# Tuning a nanobody against NEDD8

The target is NEDD8, a small ubiquitin-like protein of eukaryotes. Every structure and binding effect described here is computed, not measured.

Target sequence: MLIKVKTLTGKEIEIDIEPTDKVERIKERVEEKEGIPPQQQRLIYSGKQMNDEKTAADYKIQGGSVLHLVLALRGGREHQHPRNHLQAL

Starting nanobody: QWQLVESGGGLVQAGGSLRLSCTASGFPVRNETTGWYRQTAGNEREWVAFIWSDGSTLYADSVKGRFTISRDNAKNTVYLQMNSLKPEDTAVYYCAAIGEEGGKYYAYWGQGTPVTVSS

Predicted structure:
């Protein structure tokens, strides 16, 4: 079934999953498309942060469902420009 | 250059309220996803709330129903209204703007504003 993942920048990506897929597998599919390691991903559905060991079916995810991707981001003070001002993941 | 400045933190008793402000410069807040993270000593920054350019919002389970994120485009400012505060809400609160460049995500951070909720 096709689902959408809304990224923090508002981009929506489509991934194909099965109801029996664990959340950790869904994060691997997101990594394939976005390059973000699963350990840094936080997937949110219906206001709940999803547990890696649970399945899509456990959260009642259906075709056309929209998940939110938020990131575990490091904190820090740096100058605000692309090369040097952001915390790398 | 993008910059974010937080204000409004302080000491408050449990059950009280605070309103945090985050004023941006160098970009319009309406064009970017902005939000709030919080951090306690010895821990990673934990997401709290986001507001997208289209006005949609997302809240962490621990704050849902108590916190409200909003935006004033004319003042280029994002707010976090925090009601029914609990001691576990004690943290340094950071405003963040999320950018994407070269296929990678970046966070632009403010300096943080400390919030202490006493029991």

Residues are numbered sequentially along each chain, without an antibody scheme.

The starting design covers a hydrophobic patch formed by NEDD8's Leu8, Ile44, His68 and Val70. The binder's Thr33 (CDR1), Phe50 and Trp52 (CDR2) and Ile98 (CDR3) gather around target Leu8, while its Trp47 and Leu58 lie against target Ile44. At the rim, binder Asp54 and Ser56 engage target Lys6. CDR3 also reaches the target's Thr9, Lys11, Glu34 and C-terminal tail, and the framework's Tyr37 and Trp109 rest against target Leu73.

Each round makes one or more swaps in the template, meaning the best design so far, and is judged against it.

Round 1. Once Leu58Trp is in the sequence, predicted affinity is lower. In the template, this CDR2 leucine lies against the target's Ile44 and His68. The variant cannot be placed reliably on NEDD8, so its contacts are unknown, but an indole ring may be too bulky for that spot. The starting design remains the template.

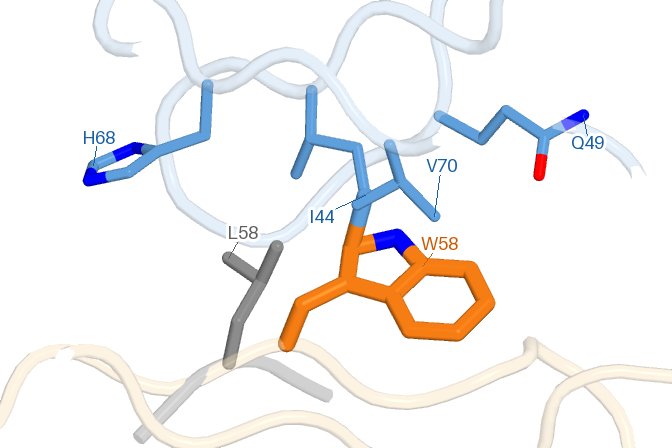
Leu58Trp, with the old side chain in gray, the new one in orange, and target Ile44, Gln49, His68 and Val70 in blue. Throughout, dashed lines are the polar contacts of just the one model drawn; only those that persist from model to model count as bonds in the text.

Round 2. Under Leu58Phe, Tyr105Phe and Tyr108Val, modelled affinity moves sharply downward. Binder Tyr105 normally hydrogen-bonds to target Thr7 and Glu34, which a phenylalanine side chain cannot do. The other swaps put a ring beside target Ile44 and remove one that rests on target His85 and Leu86. With three changes and no trustworthy structure, the loss cannot be assigned to any one, and none is kept.

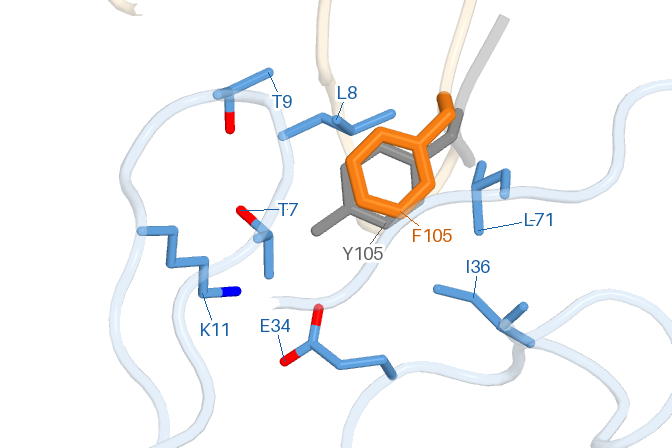
Tyr105Phe among target residues including Thr7, Thr9, Glu34 and Ile36.

Round 3. Computed against the template, the combination of Phe50Leu, Trp52Val and Gly103Asn is negative for binding. The two CDR2 rings cover target Leu8 and its neighbours, and Trp52 also hydrogen-bonds to the target backbone, whereas binder Gly103 only grazes target Glu34. Smaller side chains probably leave the patch poorly covered, though there is no dependable model to confirm it. The template stands.

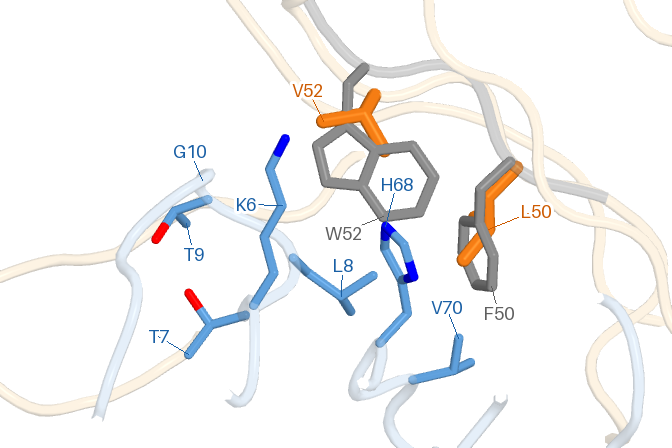
Trp52Val and Phe50Leu near target Lys6, Leu8, His68 and Val70.

Round 4. In the mutant with Gly99Ser, Ala107Leu and Tyr108Asn, predicted binding is roughly preserved. Serine, like glycine, hardly meets target Thr9. Position 107 trades target Leu73 for Leu86 and Leu89, while the asparagine gives up tyrosine's packing against target His85 and Leu86. Binder Tyr105 also loses touch with target Leu71. Gains and losses may cancel, and the swaps are not carried forward.

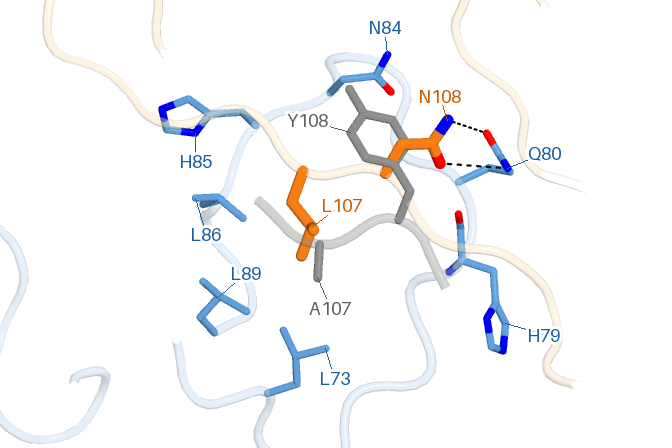
Ala107Leu and Tyr108Asn with target Leu73, Gln80, His85, Leu86 and Leu89.

Round 5. For the variant with Ser56Asp, Lys104Arg and Ala107Val, predicted affinity increases. Aspartate turns serine's hydrogen bond with target Lys6 into a salt bridge and adds a hydrogen bond to target His68. Where the lysine had no steady partner, the arginine leans on target His85, a contact that binder Tyr108 loses. Valine meets target Leu73 as alanine did. A second carboxylate beside Lys6 is a plausible source of the gain, but this round cannot separate the swaps. All three enter the template.

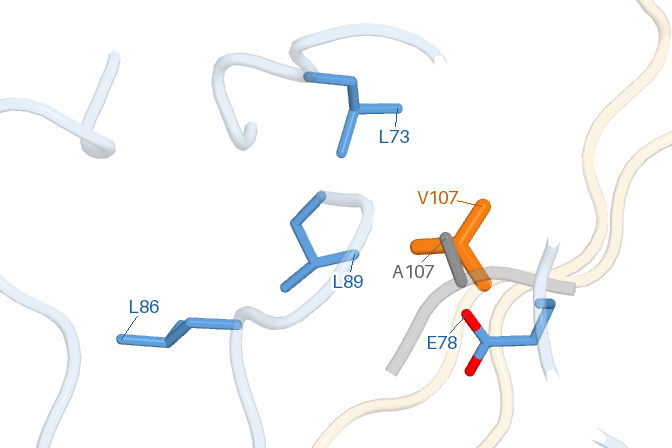
Ala107Val with target Leu73, Glu78, Leu86 and Leu89.

Round 6. Once Phe50Pro, Trp52Arg and Tyr105Phe are in place, expected affinity is far lower. No reliable complex emerges, so the reasons are inferred from chemistry. Proline can distort a strand, arginine brings a charge to where a ring covered target Leu8 and Lys6, and phenylalanine lacks the hydroxyl for bonding to target Thr7 and Glu34. Any of these could contribute, and all are dropped.

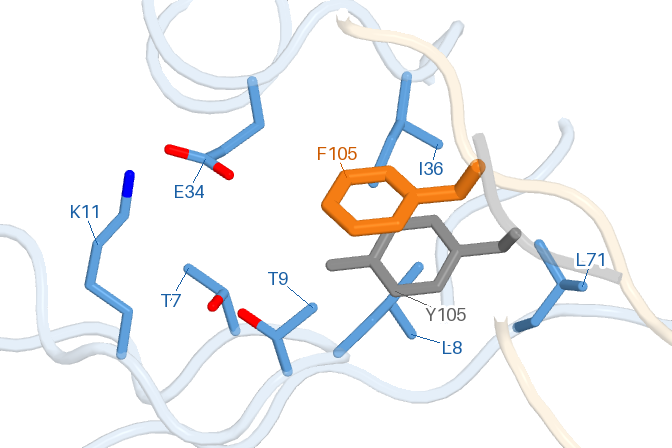
Tyr105Phe with nearby target residues, including Thr7, Glu34, Ile36 and Leu71.

Round 7. Under Leu58Val, the binder's computed affinity moves upward. Valine keeps leucine's contacts with target Ile44 and His68. Elsewhere, binder Asp61 gains a hydrogen bond to the backbone of target Gln49 and binder Tyr106 reaches target Gln87, although binder Trp52 loses its bond to the backbone of target Leu8. Taken with the tryptophan and phenylalanine variants, this suggests that a compact side chain lets the surfaces settle together. Val58 joins the template.

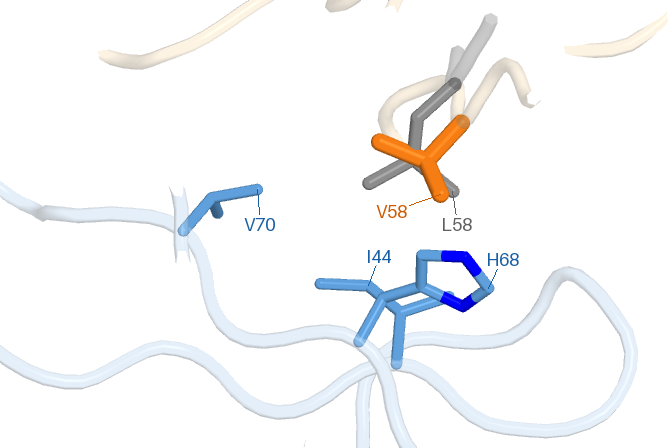
Leu58Val beside target Ile44, His68 and Val70.

Round 8. Computed together, Thr33Phe, Ile98Ser and Tyr106Thr are strongly negative for binding. In the template, Thr33 and Ile98 both touch target Leu8, with the threonine also bonding to its backbone, and Tyr106 lies along target Gln87 and Ala88. The variant's placement is uncertain. Crowding at position 33 and lost packing at the other two are all possible causes, and the template is unchanged.

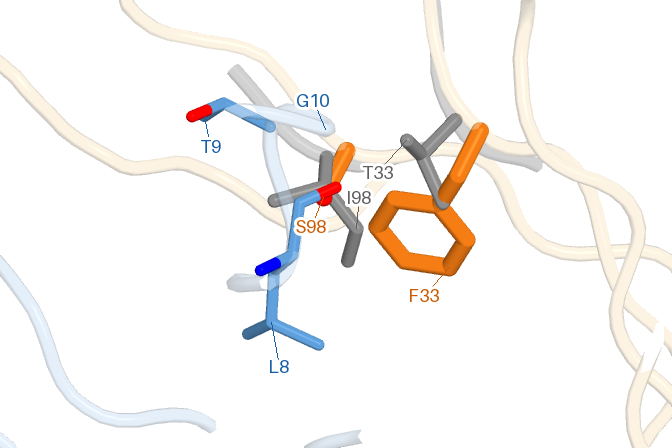
Thr33Phe and Ile98Ser near target Leu8, Thr9 and Gly10.

Round 9. In the Gly102Arg mutant, modelled binding is essentially preserved. Neither residue makes a lasting contact with NEDD8, which probably explains why so large a change in CDR3 matters so little. Binder Tyr106 slips off target Gln87 without evident cost. The template keeps glycine.

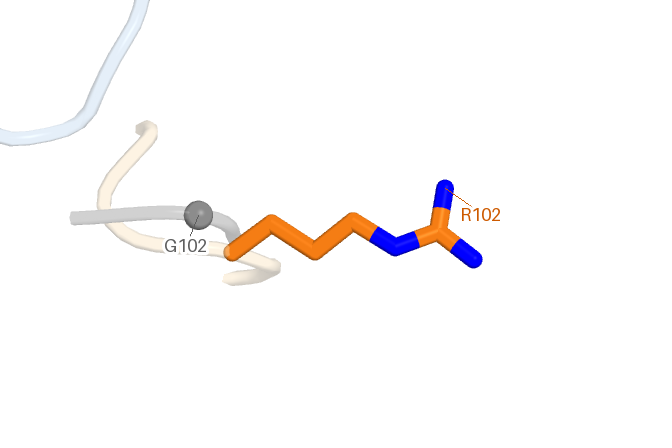
Gly102Arg, with no target residue close enough to be drawn.

Round 10. The Val107Ala variant's predicted affinity for the target increases. This restores the starting residue, now in a changed setting. Valine touched target Leu73, whereas alanine sits against target Leu89 and forms a backbone-to-backbone hydrogen bond with target Gln87. Binder Arg45 takes up the Leu73 contact, and binder Glu44 meets target Gly75. Removing a branch so close to the backbone may let CDR3 pair with the target's tail. Ala107 is adopted, a reminder that a swap carried in with a successful group deserves its own test.

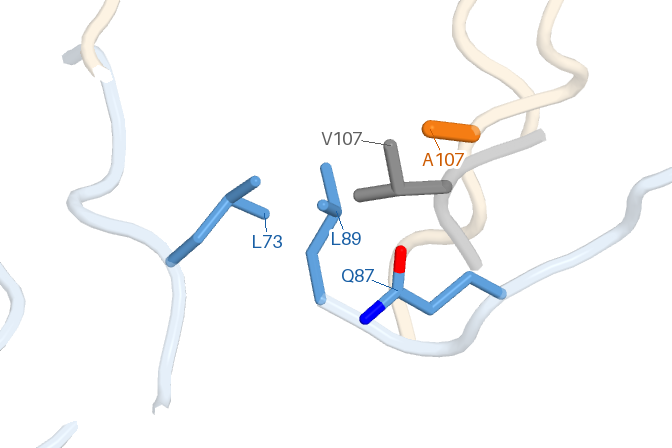
Val107Ala with target Leu73, Gln87 and Leu89.

Round 11. Once Phe50Tyr is in the sequence, predicted affinity is much lower. The ring still lies against target Leu8 and Val70, but binder Tyr37 loses its hydrogen bond to the backbone of target Leu71. The added hydroxyl is probably costly to bury in this nonpolar spot and may disturb its neighbours. Phe50 stays.

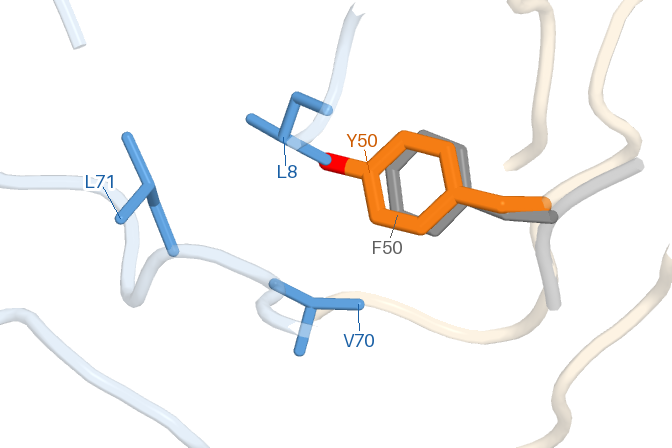
Phe50Tyr beside target Leu8, Val70 and Leu71.

Round 12. Under Gly99Glu, computed affinity hardly moves. Glycine only brushes target Thr9, and glutamate does little more, skimming target Thr9 and Arg83 without forming a salt bridge. As with serine in round 4, the side chain seems to have little to engage. The swap is left out.

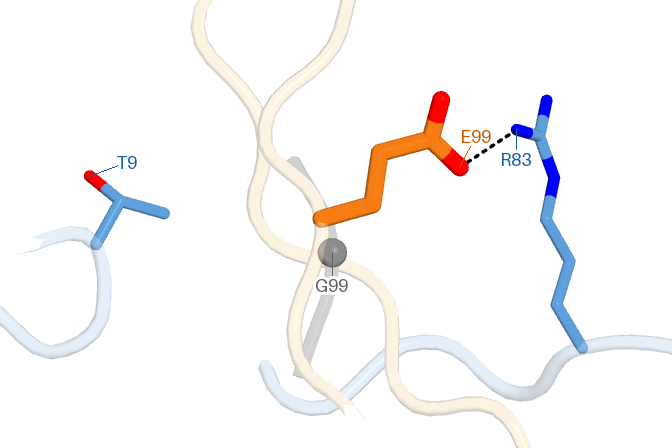
Gly99Glu with target Thr9 and Arg83.

Round 13. Computed against the template, Asp56His is negative for binding. Histidine still touches target His68, but loses both the hydrogen bond to it and the salt bridge with target Lys6. Binder Lys64 also stops packing against target Gly47. A mostly neutral ring appears to be a poor substitute for a carboxylate next to lysine, and Asp56 is retained.

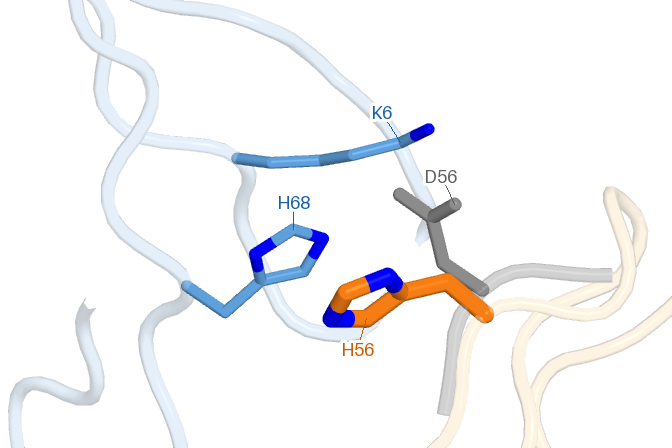
Asp56His beside target Lys6 and His68.

Round 14. In the Thr33His mutant, predicted binding is greatly diminished. Histidine still touches target Leu8 and adds Thr9, but its hydrogen bond goes to the backbone of Thr9 instead of Leu8. Other contacts shift too: binder Tyr105 leaves target Leu71, binder Arg45 moves from target Leu73 to Gly75, and the framework gains contacts with target Gln49. The larger residue may push the whole interface out of its best fit, so new contacts alone are a poor guide. The template keeps Thr33.

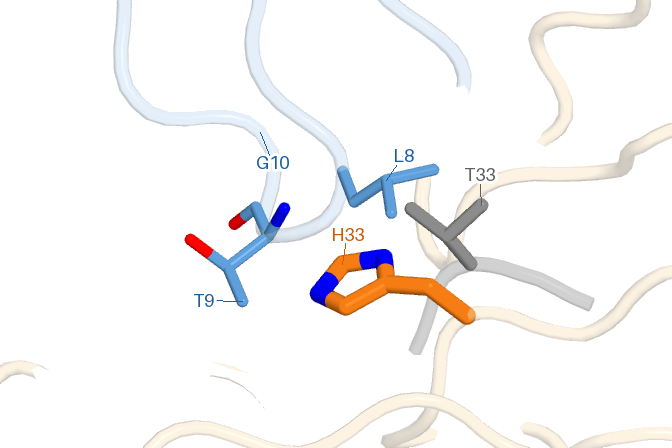
Thr33His with target Leu8, Thr9 and Gly10.

Round 15. The Asp56Gly variant's modelled affinity decreases steeply. Glycine keeps none of aspartate's interactions with target Lys6 and His68, and binder Glu44 parts from target Gly75. The drop exceeds that for histidine, perhaps because histidine at least touches His68, and glycine may also loosen the loop. The swap is discarded.

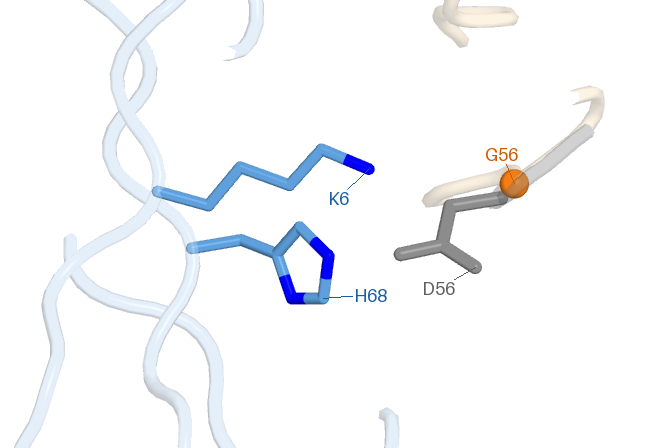
Asp56Gly beside target Lys6 and His68.

Round 16. Once Glu100Lys is in the sequence, predicted affinity is higher. This CDR3 position faces both Lys11 and Glu34 of the target. Glutamate forms a salt bridge with Lys11 while sitting near the like charge of Glu34, and lysine reverses that arrangement. A hydrogen bond to target Thr9 also gives way to packing. Since each residue has one attraction and one repulsion, the contacts do not fully explain the gain, though the Glu34 pairing may be better placed. Lys100 enters the template.

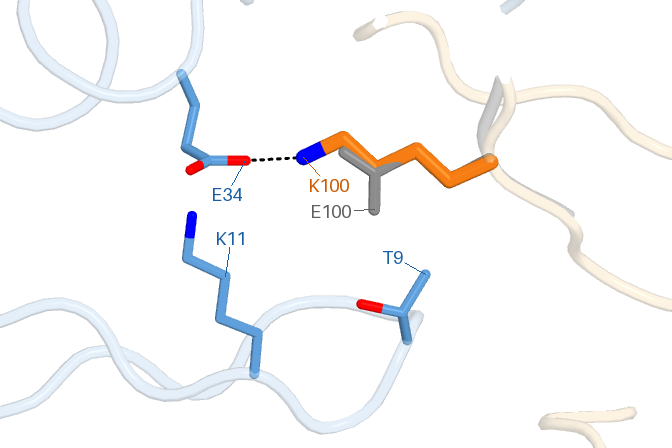
Glu100Lys with target Thr9, Lys11 and Glu34.

Round 17. Under Asp56Gln, expected affinity moves downward. Glutamine preserves the hydrogen bond to target His68 but has no charge to pair with target Lys6, and a new contact between binder Tyr106 and target His81 does not make up the difference. Together with the histidine and glycine results, this points to the value of the negative charge. Asp56 stays.

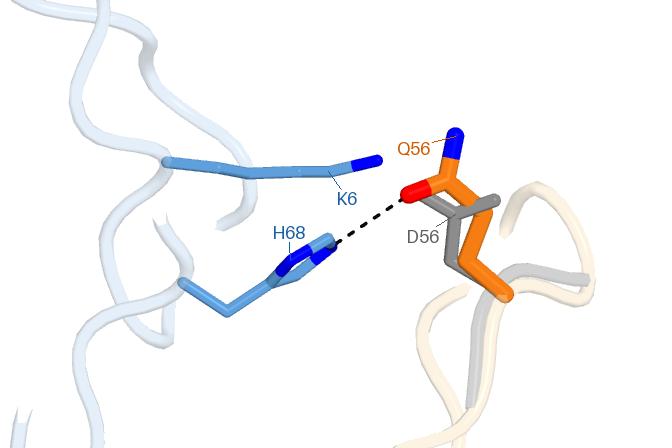
Asp56Gln beside target Lys6 and His68.

The best design overall is the template from round 16, which differs from the start by Ser56Asp, Leu58Val, Glu100Lys and Lys104Arg. It is predicted to bind far better than the starting nanobody, and its interface is modelled with confidence.

Final nanobody: QWQLVESGGGLVQAGGSLRLSCTASGFPVRNETTGWYRQTAGNEREWVAFIWSDGDTVYADSVKGRFTISRDNAKNTVYLQMNSLKPEDTAVYYCAAIGKEGGRYYAYWGQGTPVTVSS

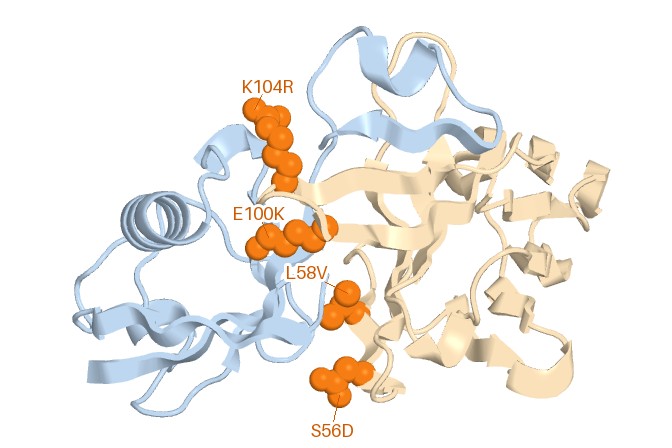
The whole final complex, with NEDD8 in pale blue, the nanobody in pale orange and the side chains that differ from the start as orange spheres.

The predictions favor a binder that covers NEDD8's Leu8, Ile44 and Val70 closely without crowding them. On the nanobody, that means aromatic Trp47, Phe50 and Trp52, nonpolar Ile98, a compact valine at 58 and a small hydrogen-bonding threonine at 33. Tyrosine at 50, histidine at 33 and tryptophan at 58 each lower predicted affinity on their own. Binder Trp52, Ile98 and Tyr105 also look worth keeping, although they are only ever replaced alongside other residues.

Around that core, the predictions favor aspartate at binder position 56, joining Asp54 against target Lys6, and they disfavor every neutral replacement tested there. They prefer lysine to glutamate at 100, facing target Glu34, and alanine to valine at 107, where CDR3 runs along the target's tail. Binder Arg104 has no separately demonstrated benefit, and the swaps at 99 and 102, which scarcely reach the target, offer no clear predicted gain.